# Designing a nanobody against a PAAR domain-containing protein

Target sequence: MIHTDEPIMARLGDITDHGGKIVEATPDLTDEGISIALDGHLVACPRCGGKYPIIASGRRRHNGKRIAYIGDITTCGATLVRA

Starting nanobody (both chains are numbered sequentially): QVQLQESGGGLVQAGGSLRLSCAASGSLSDILLMGWYRQAPGKEREFVAGILSSGSTYYADSVKGRFTISRDNAKNTVYLQMNSLKPEDTAVYYCAVTKLRSGYSDSDYLGKDIYWGQGTQVTVSS

Every structure and binding outcome here is a computer prediction, not a measurement.

## CDR3 and the loop around target R59

What happens when the nanobody takes S105->A and Y109->L together in CDR3?

Result: The candidate underperforms the starting design, our first reference, in silico. In the reference, S105 makes a backbone hydrogen bond to target R59, and Y109 rests against target P7, Y69 and G71. The candidate has no reliable pose, and neither substitution can be singled out.

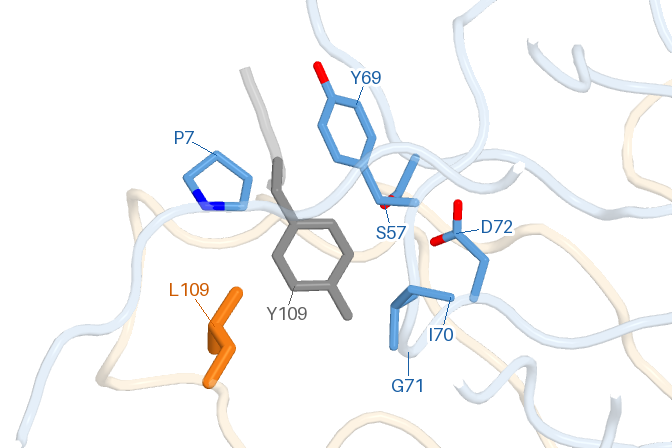
Y109->L, overlaid on the earlier pose near target P7, Y69 and G71, with the old side chain gray, the new one orange and target residues blue. Each close-up shows one of several predicted models, with close polar atoms joined by dashes; the text counts only contacts that most of the models share.

How does G103->Y, elsewhere in CDR3, fare?

Result: The modelled interaction gets weaker. G103 has no consistent target contact, yet with tyrosine the complex cannot be placed confidently. The loop may depend on glycine's flexibility or small size.

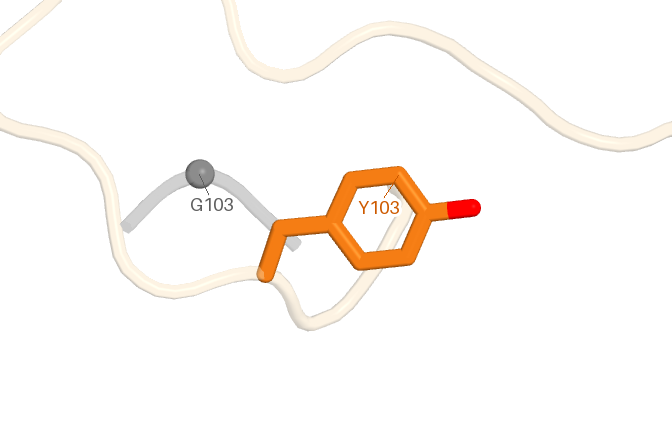
G103->Y, with no target residue near enough to draw.

What does L110->S do in the same loop?

Result: This candidate underperforms in silico. L110 lies against target R59 and shares a backbone hydrogen bond with target S57. Serine has the same backbone atoms but yields no dependable pose, suggesting that leucine's bulk helps seat the loop.

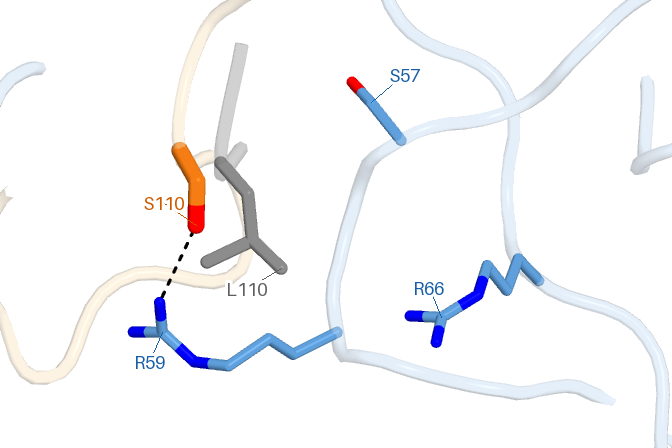
L110->S beside target S57, R59 and R66.

## CDR2 and CDR1 around target I55

What follows from pairing L52->V with Y58->W in CDR2?

Result: The modelled interaction is essentially unchanged, so the reference stays. Valine keeps leucine's contact with target I55 but no longer reaches T75, while tryptophan covers target P53 and T75 as tyrosine does. The backbone bond from binder L110 to target S57 also disappears, without an evident net cost.

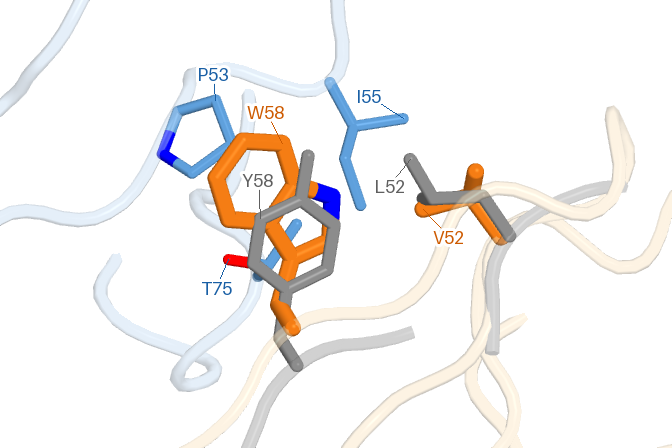
L52->V and Y58->W against target P53, I55 and T75.

And L52->S on its own?

Result: In silico, it underperforms the reference. Leucine touches target I55 and T75, whereas serine leaves the pose uncertain. Since valine is tolerated in the previous pair, this position probably needs some nonpolar surface to put against I55.

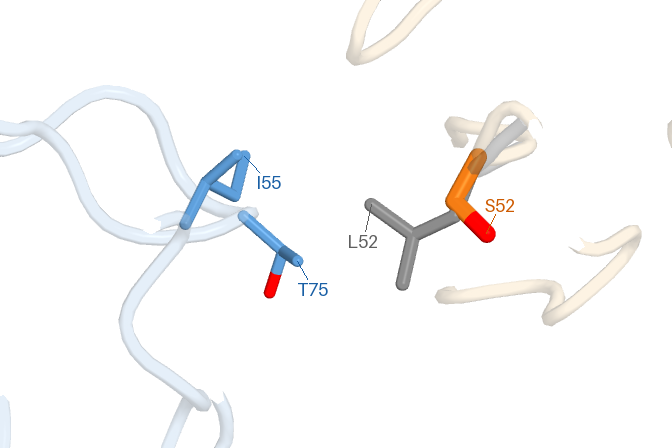
L52->S, overlaid on the earlier pose near target I55 and T75.

What is the effect of L32->Q in CDR1?

Result: The candidate outperforms in silico and becomes the reference. Glutamine preserves leucine's contact with target I55 and adds a hydrogen bond to the backbone of target A56. Binder Y109 also gains contact with target S57. A carbon stem with a polar tip seems to suit this spot, where a nonpolar side chain adjoins exposed backbone.

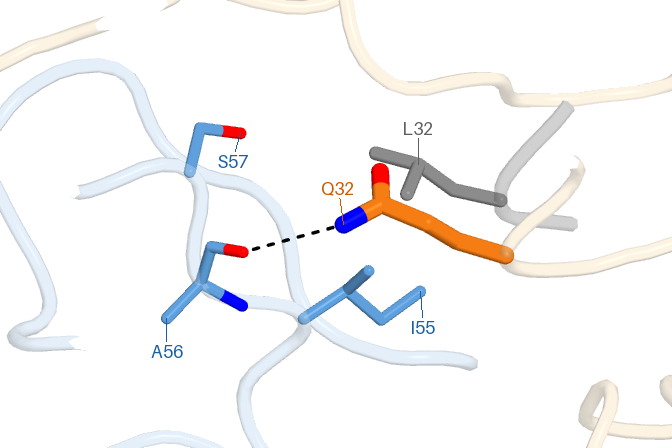
L32->Q beside target I55, A56 and S57.

With Q32 in place, how does Y58->F in CDR2 compare?

Result: The modelled interaction gets weaker. Phenylalanine holds on to target P53 but loses T75, although binder G111 gains a backbone hydrogen bond to target S57. Tyrosine and tryptophan both reach farther and carry a polar group, and either feature may matter.

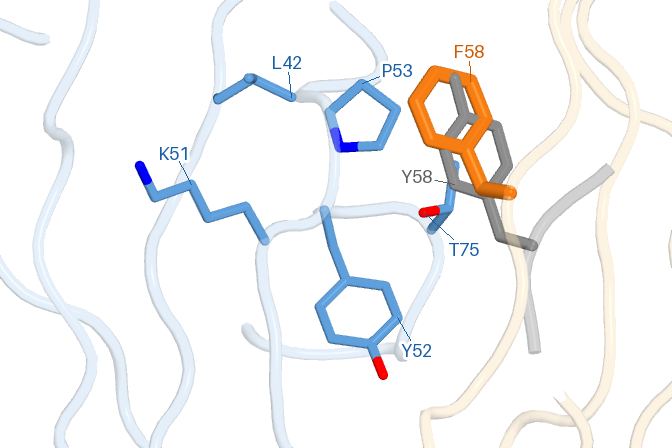
Y58->F near target Y52, P53 and T75.

## CDR3 along target Y69 to I73, with CDR1

What comes of combining D108->N and Y109->F in CDR3?

Result: The candidate probably underperforms in silico, and is set aside. Asparagine keeps the backbone bond to target R59 but gives up aspartate's salt bridge to R60 and its contact with Y69. Phenylalanine stays against target P7 and Y69, but loses S57 and the hydrogen bond to the G71 backbone. The pair does not reveal which loss matters, if any.

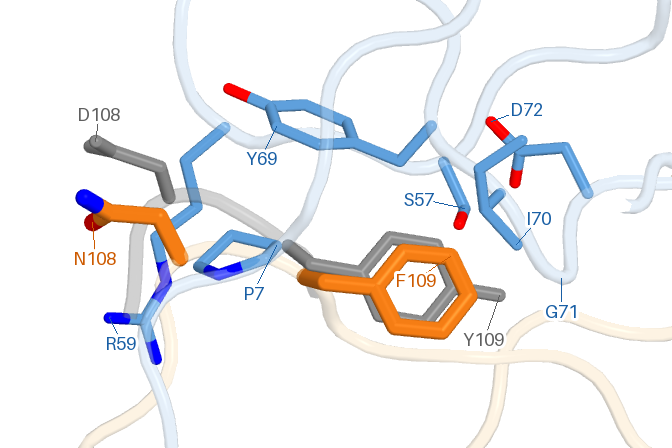
D108->N and Y109->F near target P7, R59, Y69 and G71.

How does the design respond to L33->Y in CDR1 together with K112->F in CDR3?

Result: The modelled interaction gets much stronger, making this the new reference. Y33 meets target I55 and T75, as leucine does, and F112 takes over lysine's contact with target I73. Binder Y37 gains target T75 and binder L100 gains target R66, while binder F47 loses target C76. The rings may cover the two isoleucines more fully, but the credit belongs to the pair.

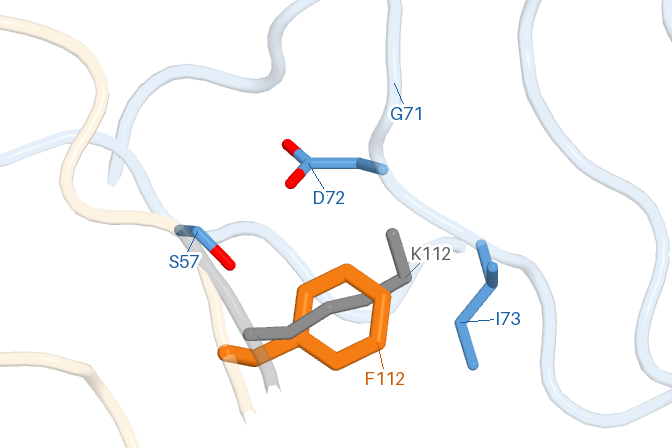
K112->F beside target G71, D72 and I73.

Building on Q32, Y33 and F112, what does S105->P do in CDR3?

Result: It performs on a par with the reference in silico and is not kept. Proline loses serine's backbone hydrogen bond to target R59 and only grazes that residue. Binder Y104 forms such a bond instead, and binder D108 settles against target R60, which may compensate.

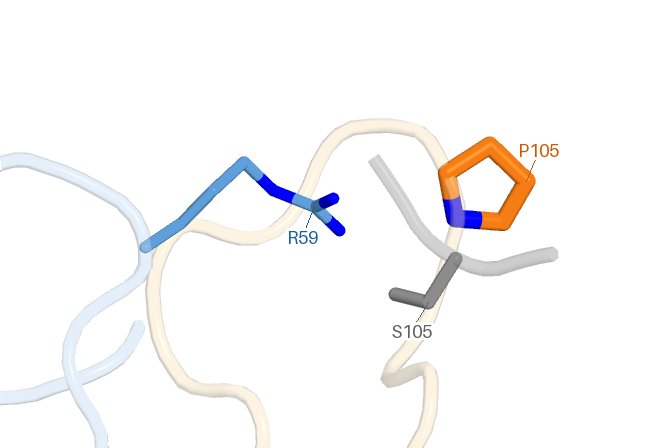
S105->P next to target R59.

What about G111->N, farther along the loop?

Result: The modelled interaction gets much weaker. Glycine hardly meets target S57, while asparagine makes a backbone hydrogen bond to it, and a few other contacts appear. However, the binder loses its Y37 contact with target T75, its L100 contact with target R66 and its S105 bond to target R59. A side chain here may distort the loop, so a new hydrogen bond need not mean an improvement.

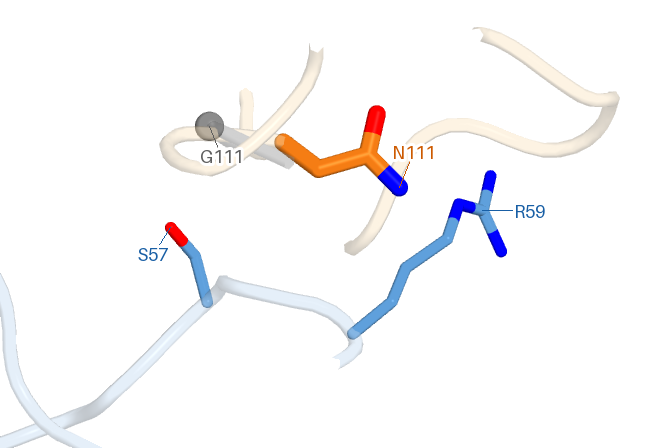
G111->N near target S57 and R59.

Does the CDR3 charge reversal D106->K matter?

Result: The modelled interaction holds steady, and the reference stays. Both side chains merely brush target R59, so their charge seems to count for little. New contacts, including binder Q32 and L52 with target D39, bring no net gain.

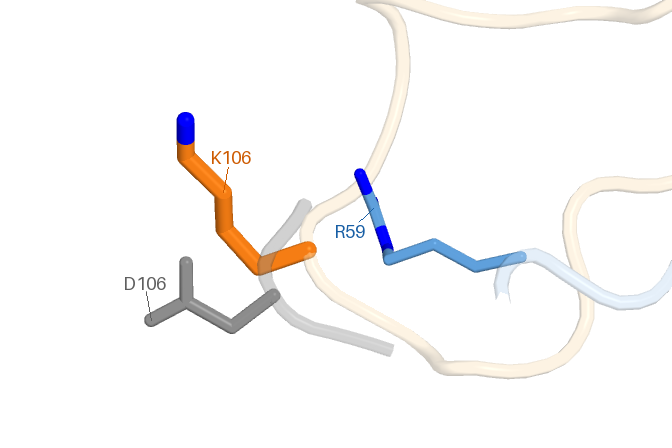
D106->K near target R59.

How does Y109->M fare in CDR3?

Result: The candidate ties in silico, so tyrosine remains. Methionine keeps target P7, Y69 and G71 and adds D72, but loses S57 and the hydrogen bond to the G71 backbone. Binder F112 shifts from target I73 to I55 and A56. In this reference, an aromatic ring at 109 appears optional.

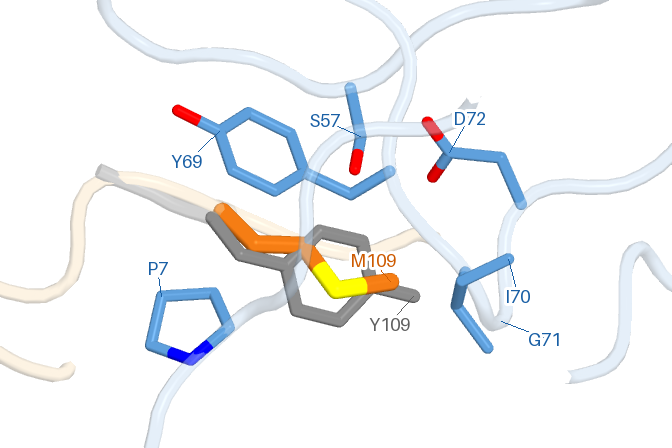
Y109->M among target P7, Y69, G71 and D72.

What happens next door with D108->W?

Result: The modelled interaction is about as strong as before, and aspartate stays. Tryptophan gives up both the salt bridge to target R60 and the backbone bond to R59, resting on target P7 and Y69. The extra packing may offset those losses.

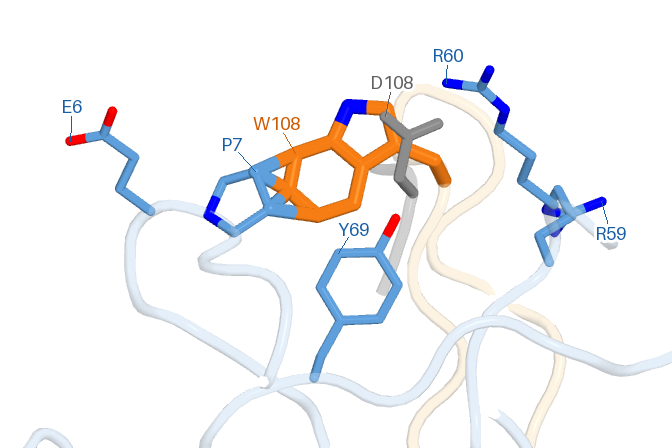
D108->W near target P7, R59, R60 and Y69.

## CDR1 and CDR3 at the target's I55 and Y69 patches

What does enlarging the CDR1 ring with Y33->W do?

Result: The candidate underperforms by a wide margin in silico. Tryptophan touches target I55 and T75 just as tyrosine does, and the only contact lost is binder Y37 with target T75. The contacts hardly explain so large a drop, though the bigger ring may crowd its neighbours.

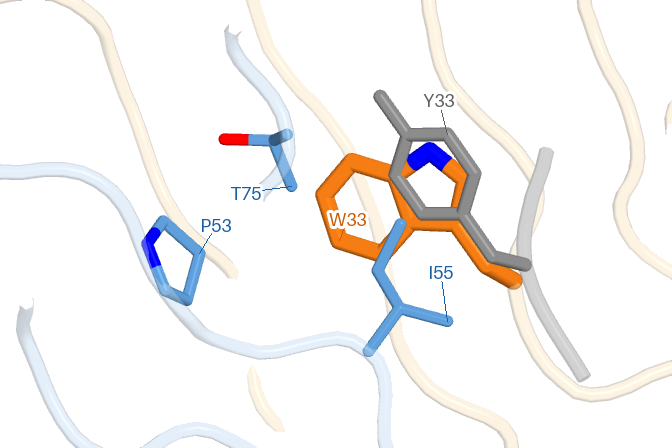
Y33->W against target P53, I55 and T75.

How does D108->V compare in CDR3?

Result: There is no real change in silico, so it is not adopted. Valine keeps the backbone bond to target R59 and touches target P7 and Y69, without the R60 salt bridge. Taken with tryptophan, this suggests the bridge is replaceable.

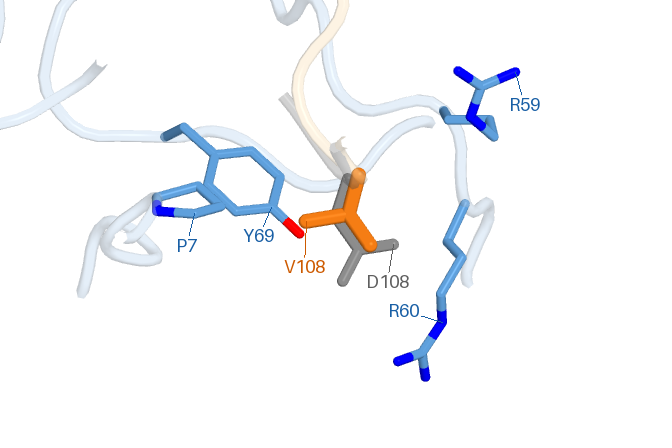
D108->V near target P7, R59, R60 and Y69.

What follows from T98->V at the base of CDR3?

Result: The modelled interaction gets stronger, and the candidate becomes the reference. Threonine only skims target I55, whereas valine sits against it. Swapping a hydroxyl for a methyl preserves the shape and plausibly suits this nonpolar neighbour. Binder L52 also meets I55, Q32 hydrogen-bonds to target D39, and D108 lies against target R60.

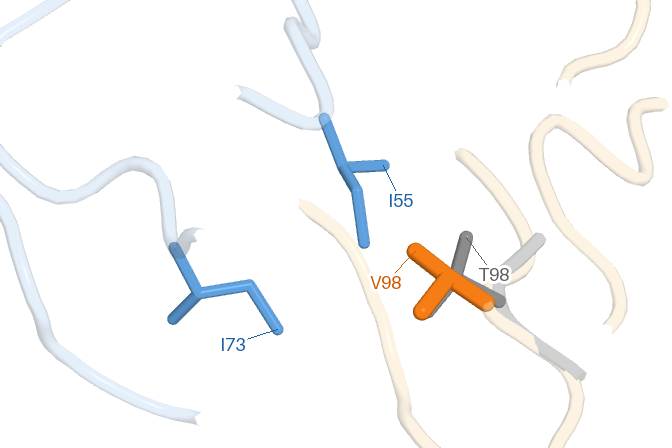
T98->V near target I55 and I73.

With V98 included, what is the effect of Y109->Q in CDR3?

Result: The candidate matches the reference in silico and is not kept. Glutamine retains target P7 and Y69 and adds hydrogen bonds to target D72 and the I70 backbone. These may be offset by lost contacts of binder D108, L110 and G111 with target R60, G58 and S57, respectively.

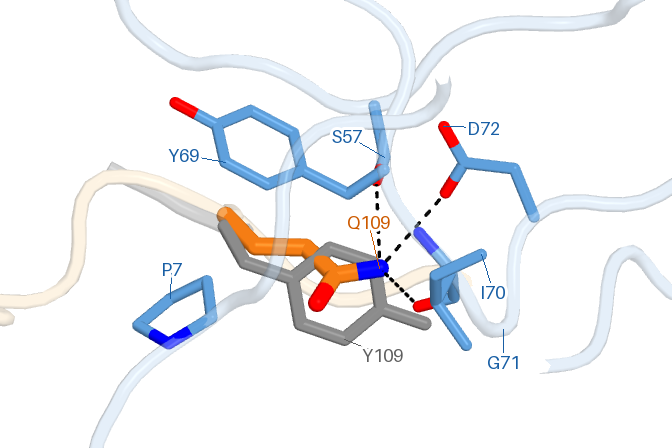
Y109->Q among target P7, Y69, I70 and D72.

## The interface as a whole

The best design carries L32->Q, L33->Y, T98->V and K112->F. It far outperforms the start in silico, and its interface is predicted with confidence.

Final sequence: QVQLQESGGGLVQAGGSLRLSCAASGSLSDIQYMGWYRQAPGKEREFVAGILSSGSTYYADSVKGRFTISRDNAKNTVYLQMNSLKPEDTAVYYCAVVKLRSGYSDSDYLGFDIYWGQGTQVTVSS

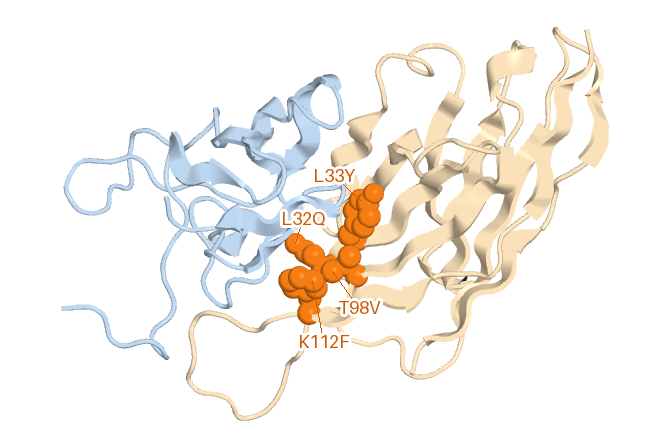
The final complex, with the target pale blue, the binder pale orange and side chains that differ from the start as orange spheres.

The predictions favor close, largely nonpolar cover for target I55, I73 and T75. On the binder, that means valine at 98, a hydrophobic residue at 52, and Y33 together with F112, supported by framework Y37 and F47. Around this patch they favor side chains that can also hydrogen-bond: Q32 reaches target D39 and the A56 backbone, while Y58 lies on target P53 and bonds to the G40 backbone.

Along target S57 to R59, the predictions favor CDR3 backbone hydrogen bonds, with L110 and the glycines at 103 and 111 preserved. Binder positions 105, 106, 108 and 109 accept several single substitutions, and the tolerated ones at 108 and 109 all keep contact with target P7 and Y69.

The predictions argue against tryptophan at 33 and asparagine at 111 most strongly, and also against serine at 52 or 110, phenylalanine at 58 and tyrosine at 103.